Side-chain substitutions in a nanobody against a Mesorhizobium DUF6894 protein

The starting design is a 113-residue nanobody (VHH) that sits across a helix and the neighbouring strands of a DUF6894 domain-containing protein from Mesorhizobium. All structures and effects described here are model predictions, untested by experiment.

Target: MHRYFFDVYNTESQVLDDDGQLLESRERARQEALRILHDVAYEEMPDRELVKLTVKVRGETGAQMFEASLILTSGWSA

Starting design: DVQLQASGGGSVQAGGSLRLSCVASQNNVFKLLGGWYRQVPGSQRERVALIVLGSIKYAGSVEGRFTISRDNAKNSIYLQMNNLKPEDSAVYYCRALRSDSYWGQGTQVTVSS

Here is the predicted structure of the unmutated complex.
């Protein structure tokens, strides 16, 4: 078990994770980061033609070990 | 592990006001996303008001009448509902996101004409 911190960014703001989560492995932390991206993007998408979200995973030392971004663009066709 | 307790529902006449509260059992669970959804029997749960990454979003049908707020020190989010209409009658659910979504049990709001 290790503690992982999930910082979340969009173009206008950021939420830094001060609490972290105890997870079994780096792979579990990667999966949680992707789940966070999915869930936040779902709520952002209805109102924007451009959504950019990033999750950065930090370990206990403060070093970033994983980053994932989701980018959605949309527009009506002619 | 995370439990959300919603309260503040009840019956009011059209034009009235109610304030919903949702308290989390752990700290900081509303920092990424905290919000209110509602559902009438036979319909899909619909989004009412959200705080997501510090931005506030409202359903068009409630904008200008409802106000969402968050108190991180009390692990709570609130929904102030003013100028209530019969079509606002529903079970209201609160939601938090940390890594998983957490949902409250719901609180009934009934608005009579």
């Amino acid at each position: 078990m290790h503690r992982y911190f999930f910082d979340v960014y969009n173009t206008e703001s950021q939420v830094l994770d001060d609490d972290g989560q105890l997870l079994e492995s780096r792979e579990r932390a990667r999966q949680e980061a992707l789940r966070i991206l999915h869930d936040v993007a779902y709520e952002e998408m209805p109102d924007r033609e451009l959504v950019k979200l990033t999750v950065k995973v930090r370990g206990e030392t403060g070093a970033q070990m994983f980053e994932a971004s989701l980018i959605l663009t949309s527009g009506w066709s002619a | 592990d995370v439990q959300l307790q919603a309260s503040g529902g009840g019956s009011v006449q059209a034009g009235g006001s109610l304030r919903l509260s949702c308290v989390a059992s752990q700290n900081n669970v509303f920092k990424l996303l905290g919000g209110w959804y509602r559902q009438v029997p036979g319909s899909q749960r619909e989004r009412v008001a959200l705080i997501v990454l510090g931005s506030i979003k409202y359903a068009g049908s409630v904008e200008g009448r409802f106000t969402i707020s968050r108190d991180n020190a009390k692990n709570s989010i609130y929904l102030q509902m003013n100028n209530l209409k019969p079509e606002d009658s529903a079970v209201y659910y609160c939601r938090a996101l940390r890594s998983d979504s957490y949902w409250g049990q719901g609180t009934q709001v009934t608005v009579s004409s």

Numbering runs sequentially along each chain, without an antibody scheme. The binder's L32 (CDR1) and L53 (CDR2) rest on the target's strand residues V8 and V15, while CDR3 lies against the helix near D39. The binder's R47, K57 and R95 form salt bridges with the target's E43 and D47. Each trial makes one substitution in the working design, meaning the best so far, and is compared with it.

L50→F, in CDR2, is predicted to disfavor binding. Both side chains pack against the target's E43, so the ring adds bulk without finding a new partner. The contacts do not otherwise explain the loss, and leucine stays.

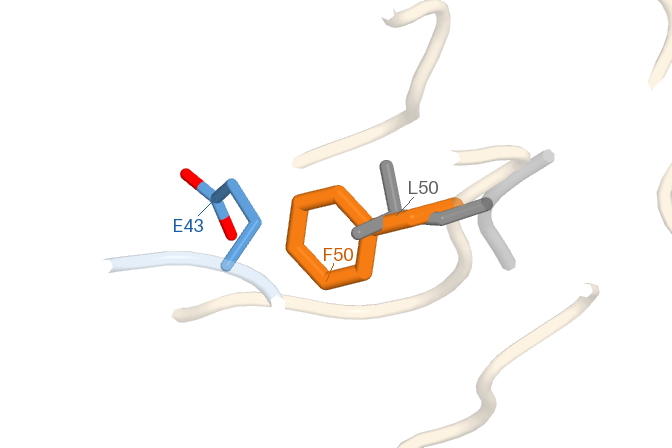
L50→F beside the target's E43, with the old side chain in gray, the new one in orange and target residues in blue. The close-ups each come from a single predicted structure, whose polar contacts are dashed; a bond that most other predictions lack is treated as absent in the text.

In CDR1, L33→R sharply decreases predicted affinity. Leucine packs on the target's E43, and arginine might seem a natural partner for that acid, but the variant has no reliable pose. A long, charged side chain may simply not fit here, and it is dropped.

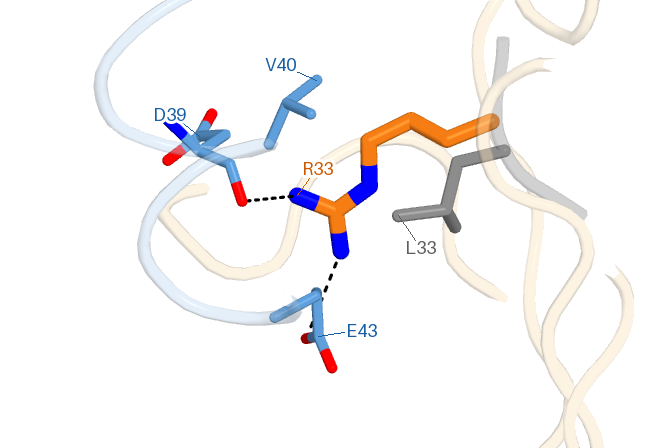
L33→R with the target's D39, V40 and E43.

For S99→N, in CDR3, the predicted change in binding is essentially none. Asparagine preserves serine's hydrogen bond to the target's Q21 and adds some packing on it. Either small polar residue appears to serve, so serine stays.

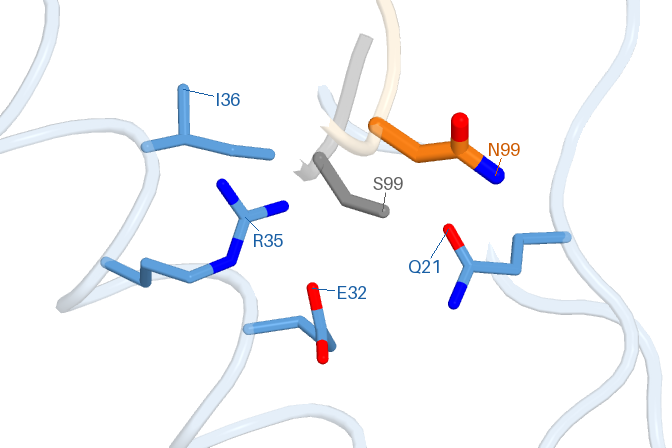
S99→N with the target's Q21, E32, R35 and I36.

The L53→I variant, in CDR2, has modelled binding on par with the working design. Isoleucine still touches the target's N10, V15 and V40, trading V8 and a backbone hydrogen bond to S13 for packing on S13 and Q14. The patch seems to accept either hydrophobic shape, and leucine is retained.

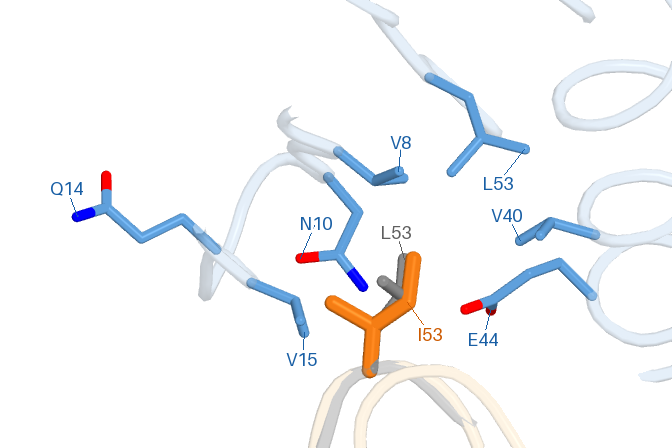
L53→I with the target's V8, N10, Q14, V15, V40, E44 and L53.

The takeaway for L32→R is that predicted binding holds steady. Leucine packs on the target's V8 and V15. Arginine gives up V15 but reaches I36, hydrogen-bonds to the F6 backbone and forms a salt bridge with D17. The cost of bringing a charge into hydrophobic surroundings may cancel those gains, and the substitution is not kept.

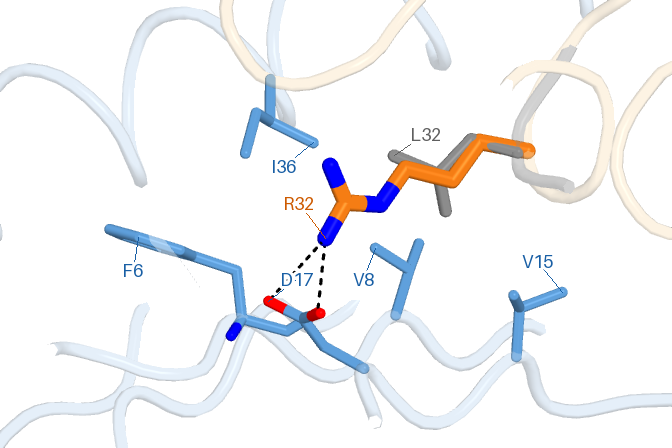
L32→R with the target's F6, V8, V15, D17 and I36.

Once L32→F is made, the binder is expected to grip about as tightly as before. The ring keeps the target's V8 and V15 and adds F6 and I36, while the binder's N28 and K31 lose hydrogen bonds and K31 gains salt bridges. Broader packing alone does not seem enough, so leucine remains.

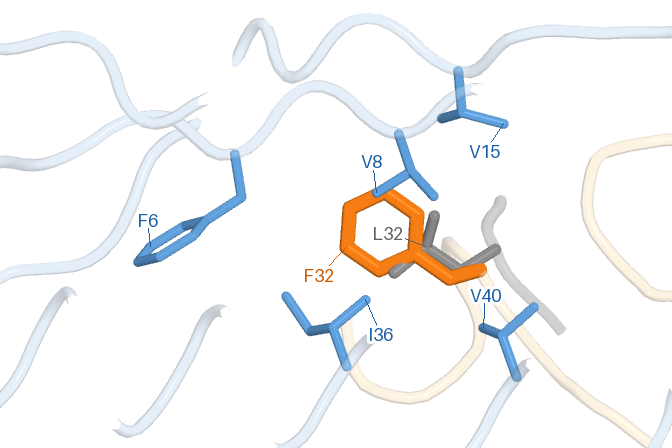
L32→F with the target's F6, V8, V15, I36 and V40.

S55→R, in CDR2, has a neutral influence on predicted binding. Serine only grazes the target's E12, and arginine ends up near the like charge of the target's R48, with no salt bridge. The position looks peripheral and is left as serine.

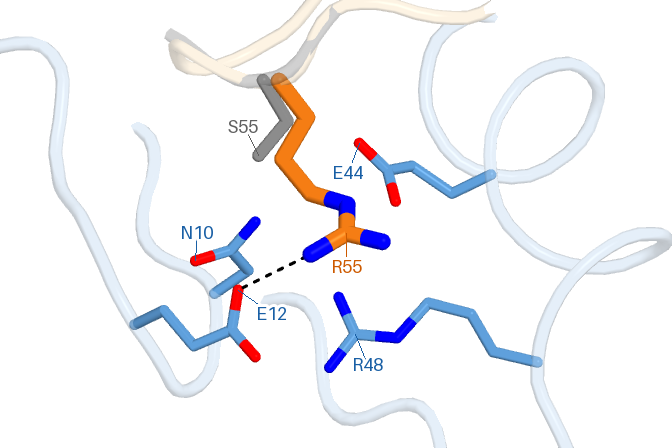
S55→R with the target's N10, E12, E44 and R48.

L33→H greatly lowers the binder's computed affinity. Where leucine packs on the target's E43, histidine leaves the model unable to place the binder with confidence. Together with the arginine result, this suggests a site that tolerates polar bulk poorly, and leucine stays.

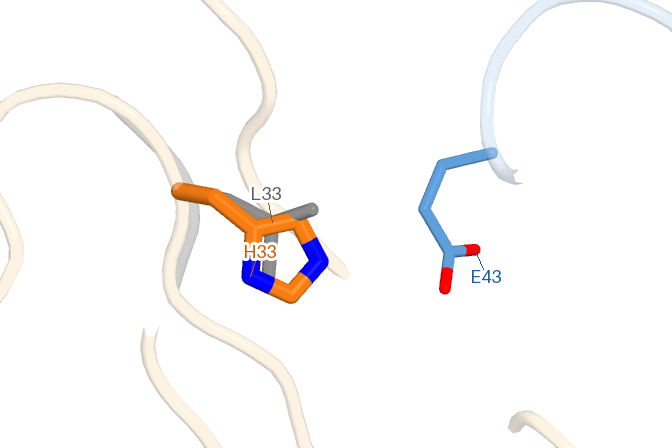
L33→H with the target's E43.

For L32→Y, the predicted change in binding is an increase. Tyrosine extends leucine's packing on the target's V8 and V15 to F6 and I36, and hydrogen-bonds to the F6 backbone. Phenylalanine offers that packing and arginine that bond, but only tyrosine combines them, which plausibly explains the gain. The pose also shifts, with the binder's K31 exchanging the target's D18 for D17 and D19. This becomes the working design.

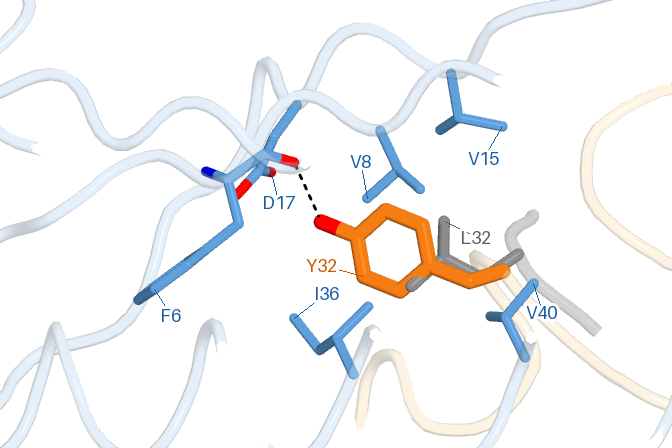
L32→Y with the target's F6, V8, V15, D17, I36 and V40.

The R98→F variant, in CDR3, is modelled to bind more strongly than the working design. Arginine packs against the target's R35, another positive residue. Phenylalanine keeps that contact and the backbone hydrogen bond to D39, and also packs on E32, I36 and D39. An uncharged ring probably suits the carbon-rich parts of these helix side chains better. The binder's R95 gains a salt bridge to D39 as well, and F98 is carried forward.

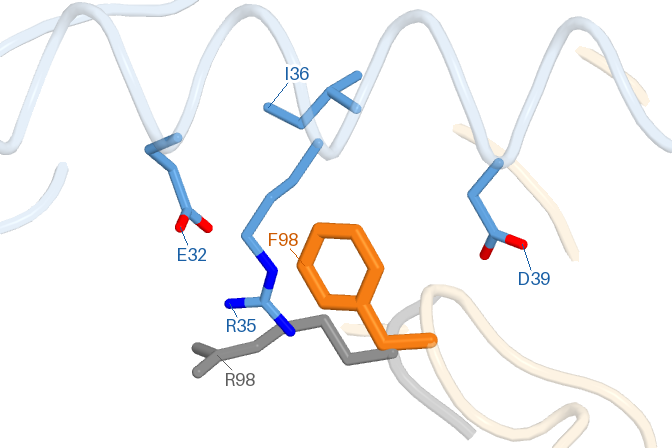
R98→F with the target's E32, R35, I36 and D39.

With D100→L, also in CDR3, the takeaway is that predicted binding improves. Aspartate sits close to the target's D39, acid against acid, whereas leucine packs on the target's Y42. Both relieved repulsion and new packing could contribute, and this trial cannot separate them. L100 joins Y32 and F98 in the working design.

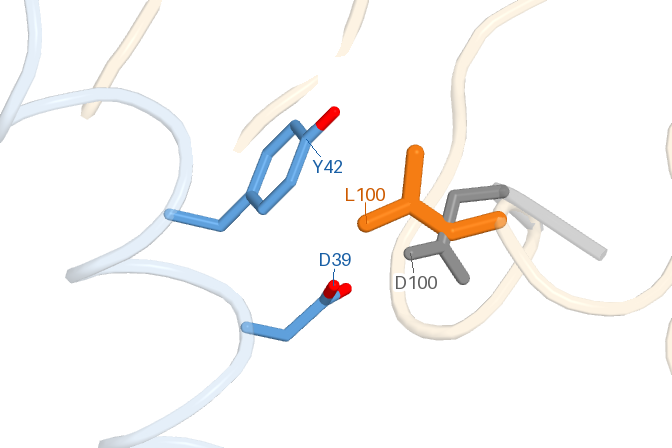
D100→L with the target's D39 and Y42.

Once the reversion Y32→L is made, the binder is expected to hold the target more loosely. Leucine retains the target's V8 and V15 but loses the packing on F6 and I36 and the backbone hydrogen bond. Tyrosine thus still appears to matter alongside the CDR3 changes, and it stays.

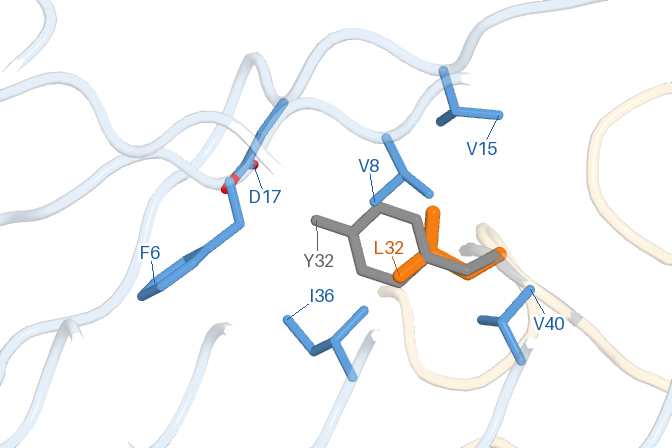
Y32→L with the target's F6, V8, V15, D17, I36 and V40.

F98→S disfavors binding in the model. The backbone hydrogen bond to the target's D39 survives, but the packing on E32, R35, I36 and D39 disappears. This suggests that the ring contributes something beyond the removal of arginine's charge, and F98 is kept.

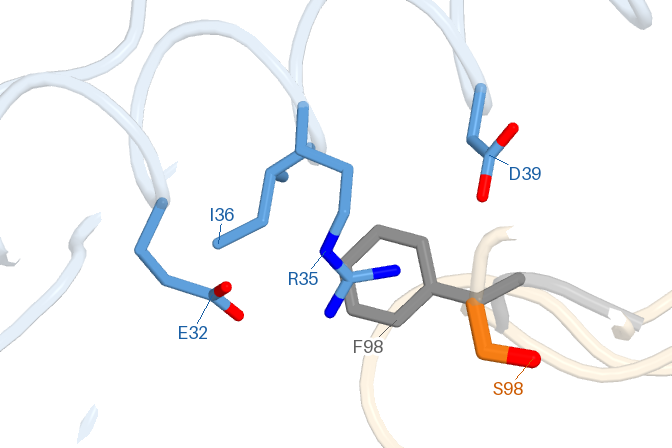
F98→S with the target's E32, R35, I36 and D39.

L33→H, tried on the present working design, decreases predicted affinity steeply. Leucine now packs on the target's D39 and V40, while histidine touches E43 instead. The binder's R47 loses its salt bridge to E43, and R95 loses its bridge to D39. Histidine seems to disturb the surrounding charge network, and it is discarded.

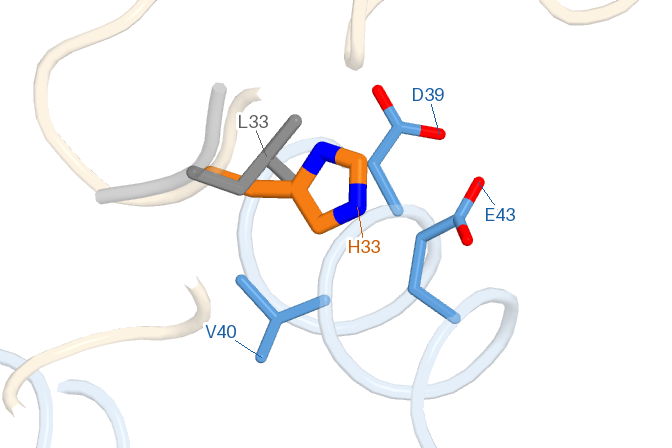
L33→H with the target's D39, V40 and E43.

For L53→T, the computed change in binding is a large decrease. Leucine covers the target's V8, N10 and V15, and threonine yields no trustworthy pose. Since isoleucine was tolerated earlier, the likely trouble is threonine's smaller size and polarity rather than its branching. Leucine remains.

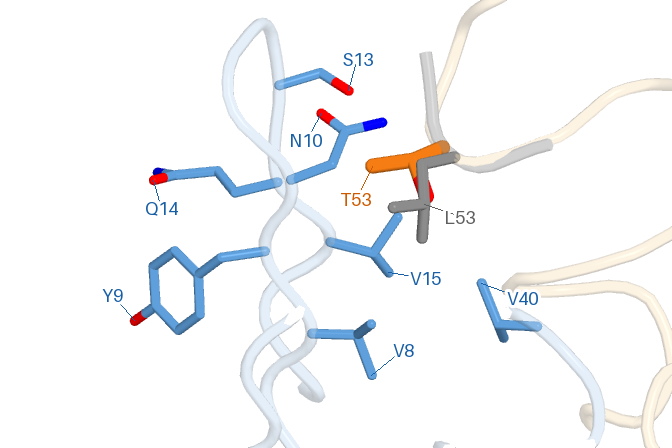
L53→T, laid onto the earlier design's pose, with the target's V8, Y9, N10, S13, Q14, V15 and V40.

The L97→V variant, in CDR3, is predicted to bind far more weakly than the working design. Both residues pack on the target's D39, so the direct contact does not explain the drop. Elsewhere, the binder's L33 moves from the target's V40 to E43, hinting that the shorter side chain changes how the loops settle. L97 is retained.

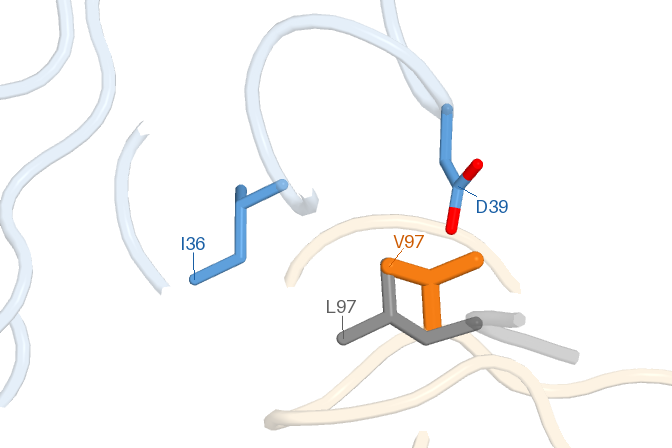
L97→V with the target's I36 and D39.

The takeaway for F98→Y is that predicted binding deteriorates badly. Tyrosine abandons phenylalanine's packing along the helix for the target's D17 and D19, hydrogen-bonding to D17 and the G20 backbone. Its own backbone bond moves from D39 to R35, and the binder's Y32 loses packing on the target's F6. The hydroxyl may fit poorly in the original spot, favoring a less effective arrangement. Phenylalanine stays.

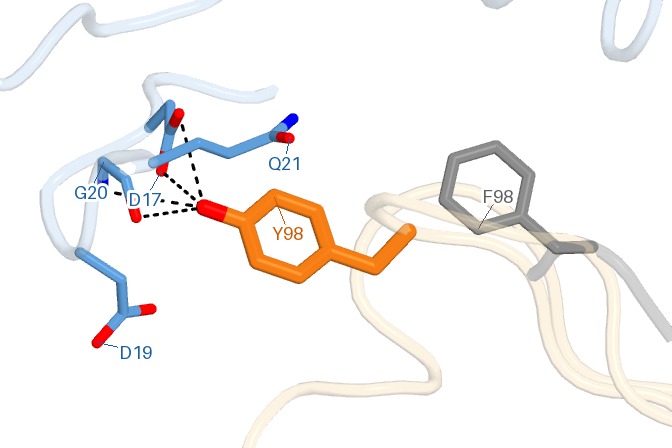
F98→Y, with the old binder laid onto the new pose, and the target's D17, D19, G20 and Q21.

The best design overall carries L32→Y, R98→F and D100→L. It is predicted to bind far better than the starting design, with a confidently modelled interface.

Final design: DVQLQASGGGSVQAGGSLRLSCVASQNNVFKYLGGWYRQVPGSQRERVALIVLGSIKYAGSVEGRFTISRDNAKNSIYLQMNNLKPEDSAVYYCRALFSLSYWGQGTQVTVSS

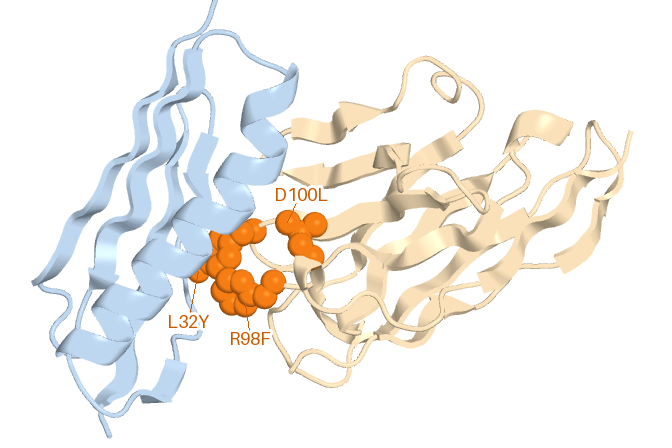
The whole final complex, with the target in pale blue, the binder in pale orange and side chains that differ from the start as orange spheres.

Against this target, the predictions favor hydrophobic packing supported by positive charges that meet its acids. Binder position 32 does best with tyrosine, which covers the target's F6, V8, V15 and I36 while bonding to the backbone. Position 98 favors phenylalanine against the helix, and position 100 prefers leucine on the target's Y42 to an acid near D39. Leucine suits positions 33, 50 and 97, and position 53 accepts leucine or isoleucine. The binder's K31, R47, K57 and R95 supply the salt bridges, though none was substituted to test its importance.

The predictions argue against arginine or histidine at binder position 33, phenylalanine at 50, threonine at 53, valine at 97, and serine or tyrosine at 98. They also give no reason to add arginine just because the surface is acidic, since it brings no gain at 32 or 55. Even a hydroxyl depends on its setting: adding one to the ring is favored at 32 and strongly disfavored at 98.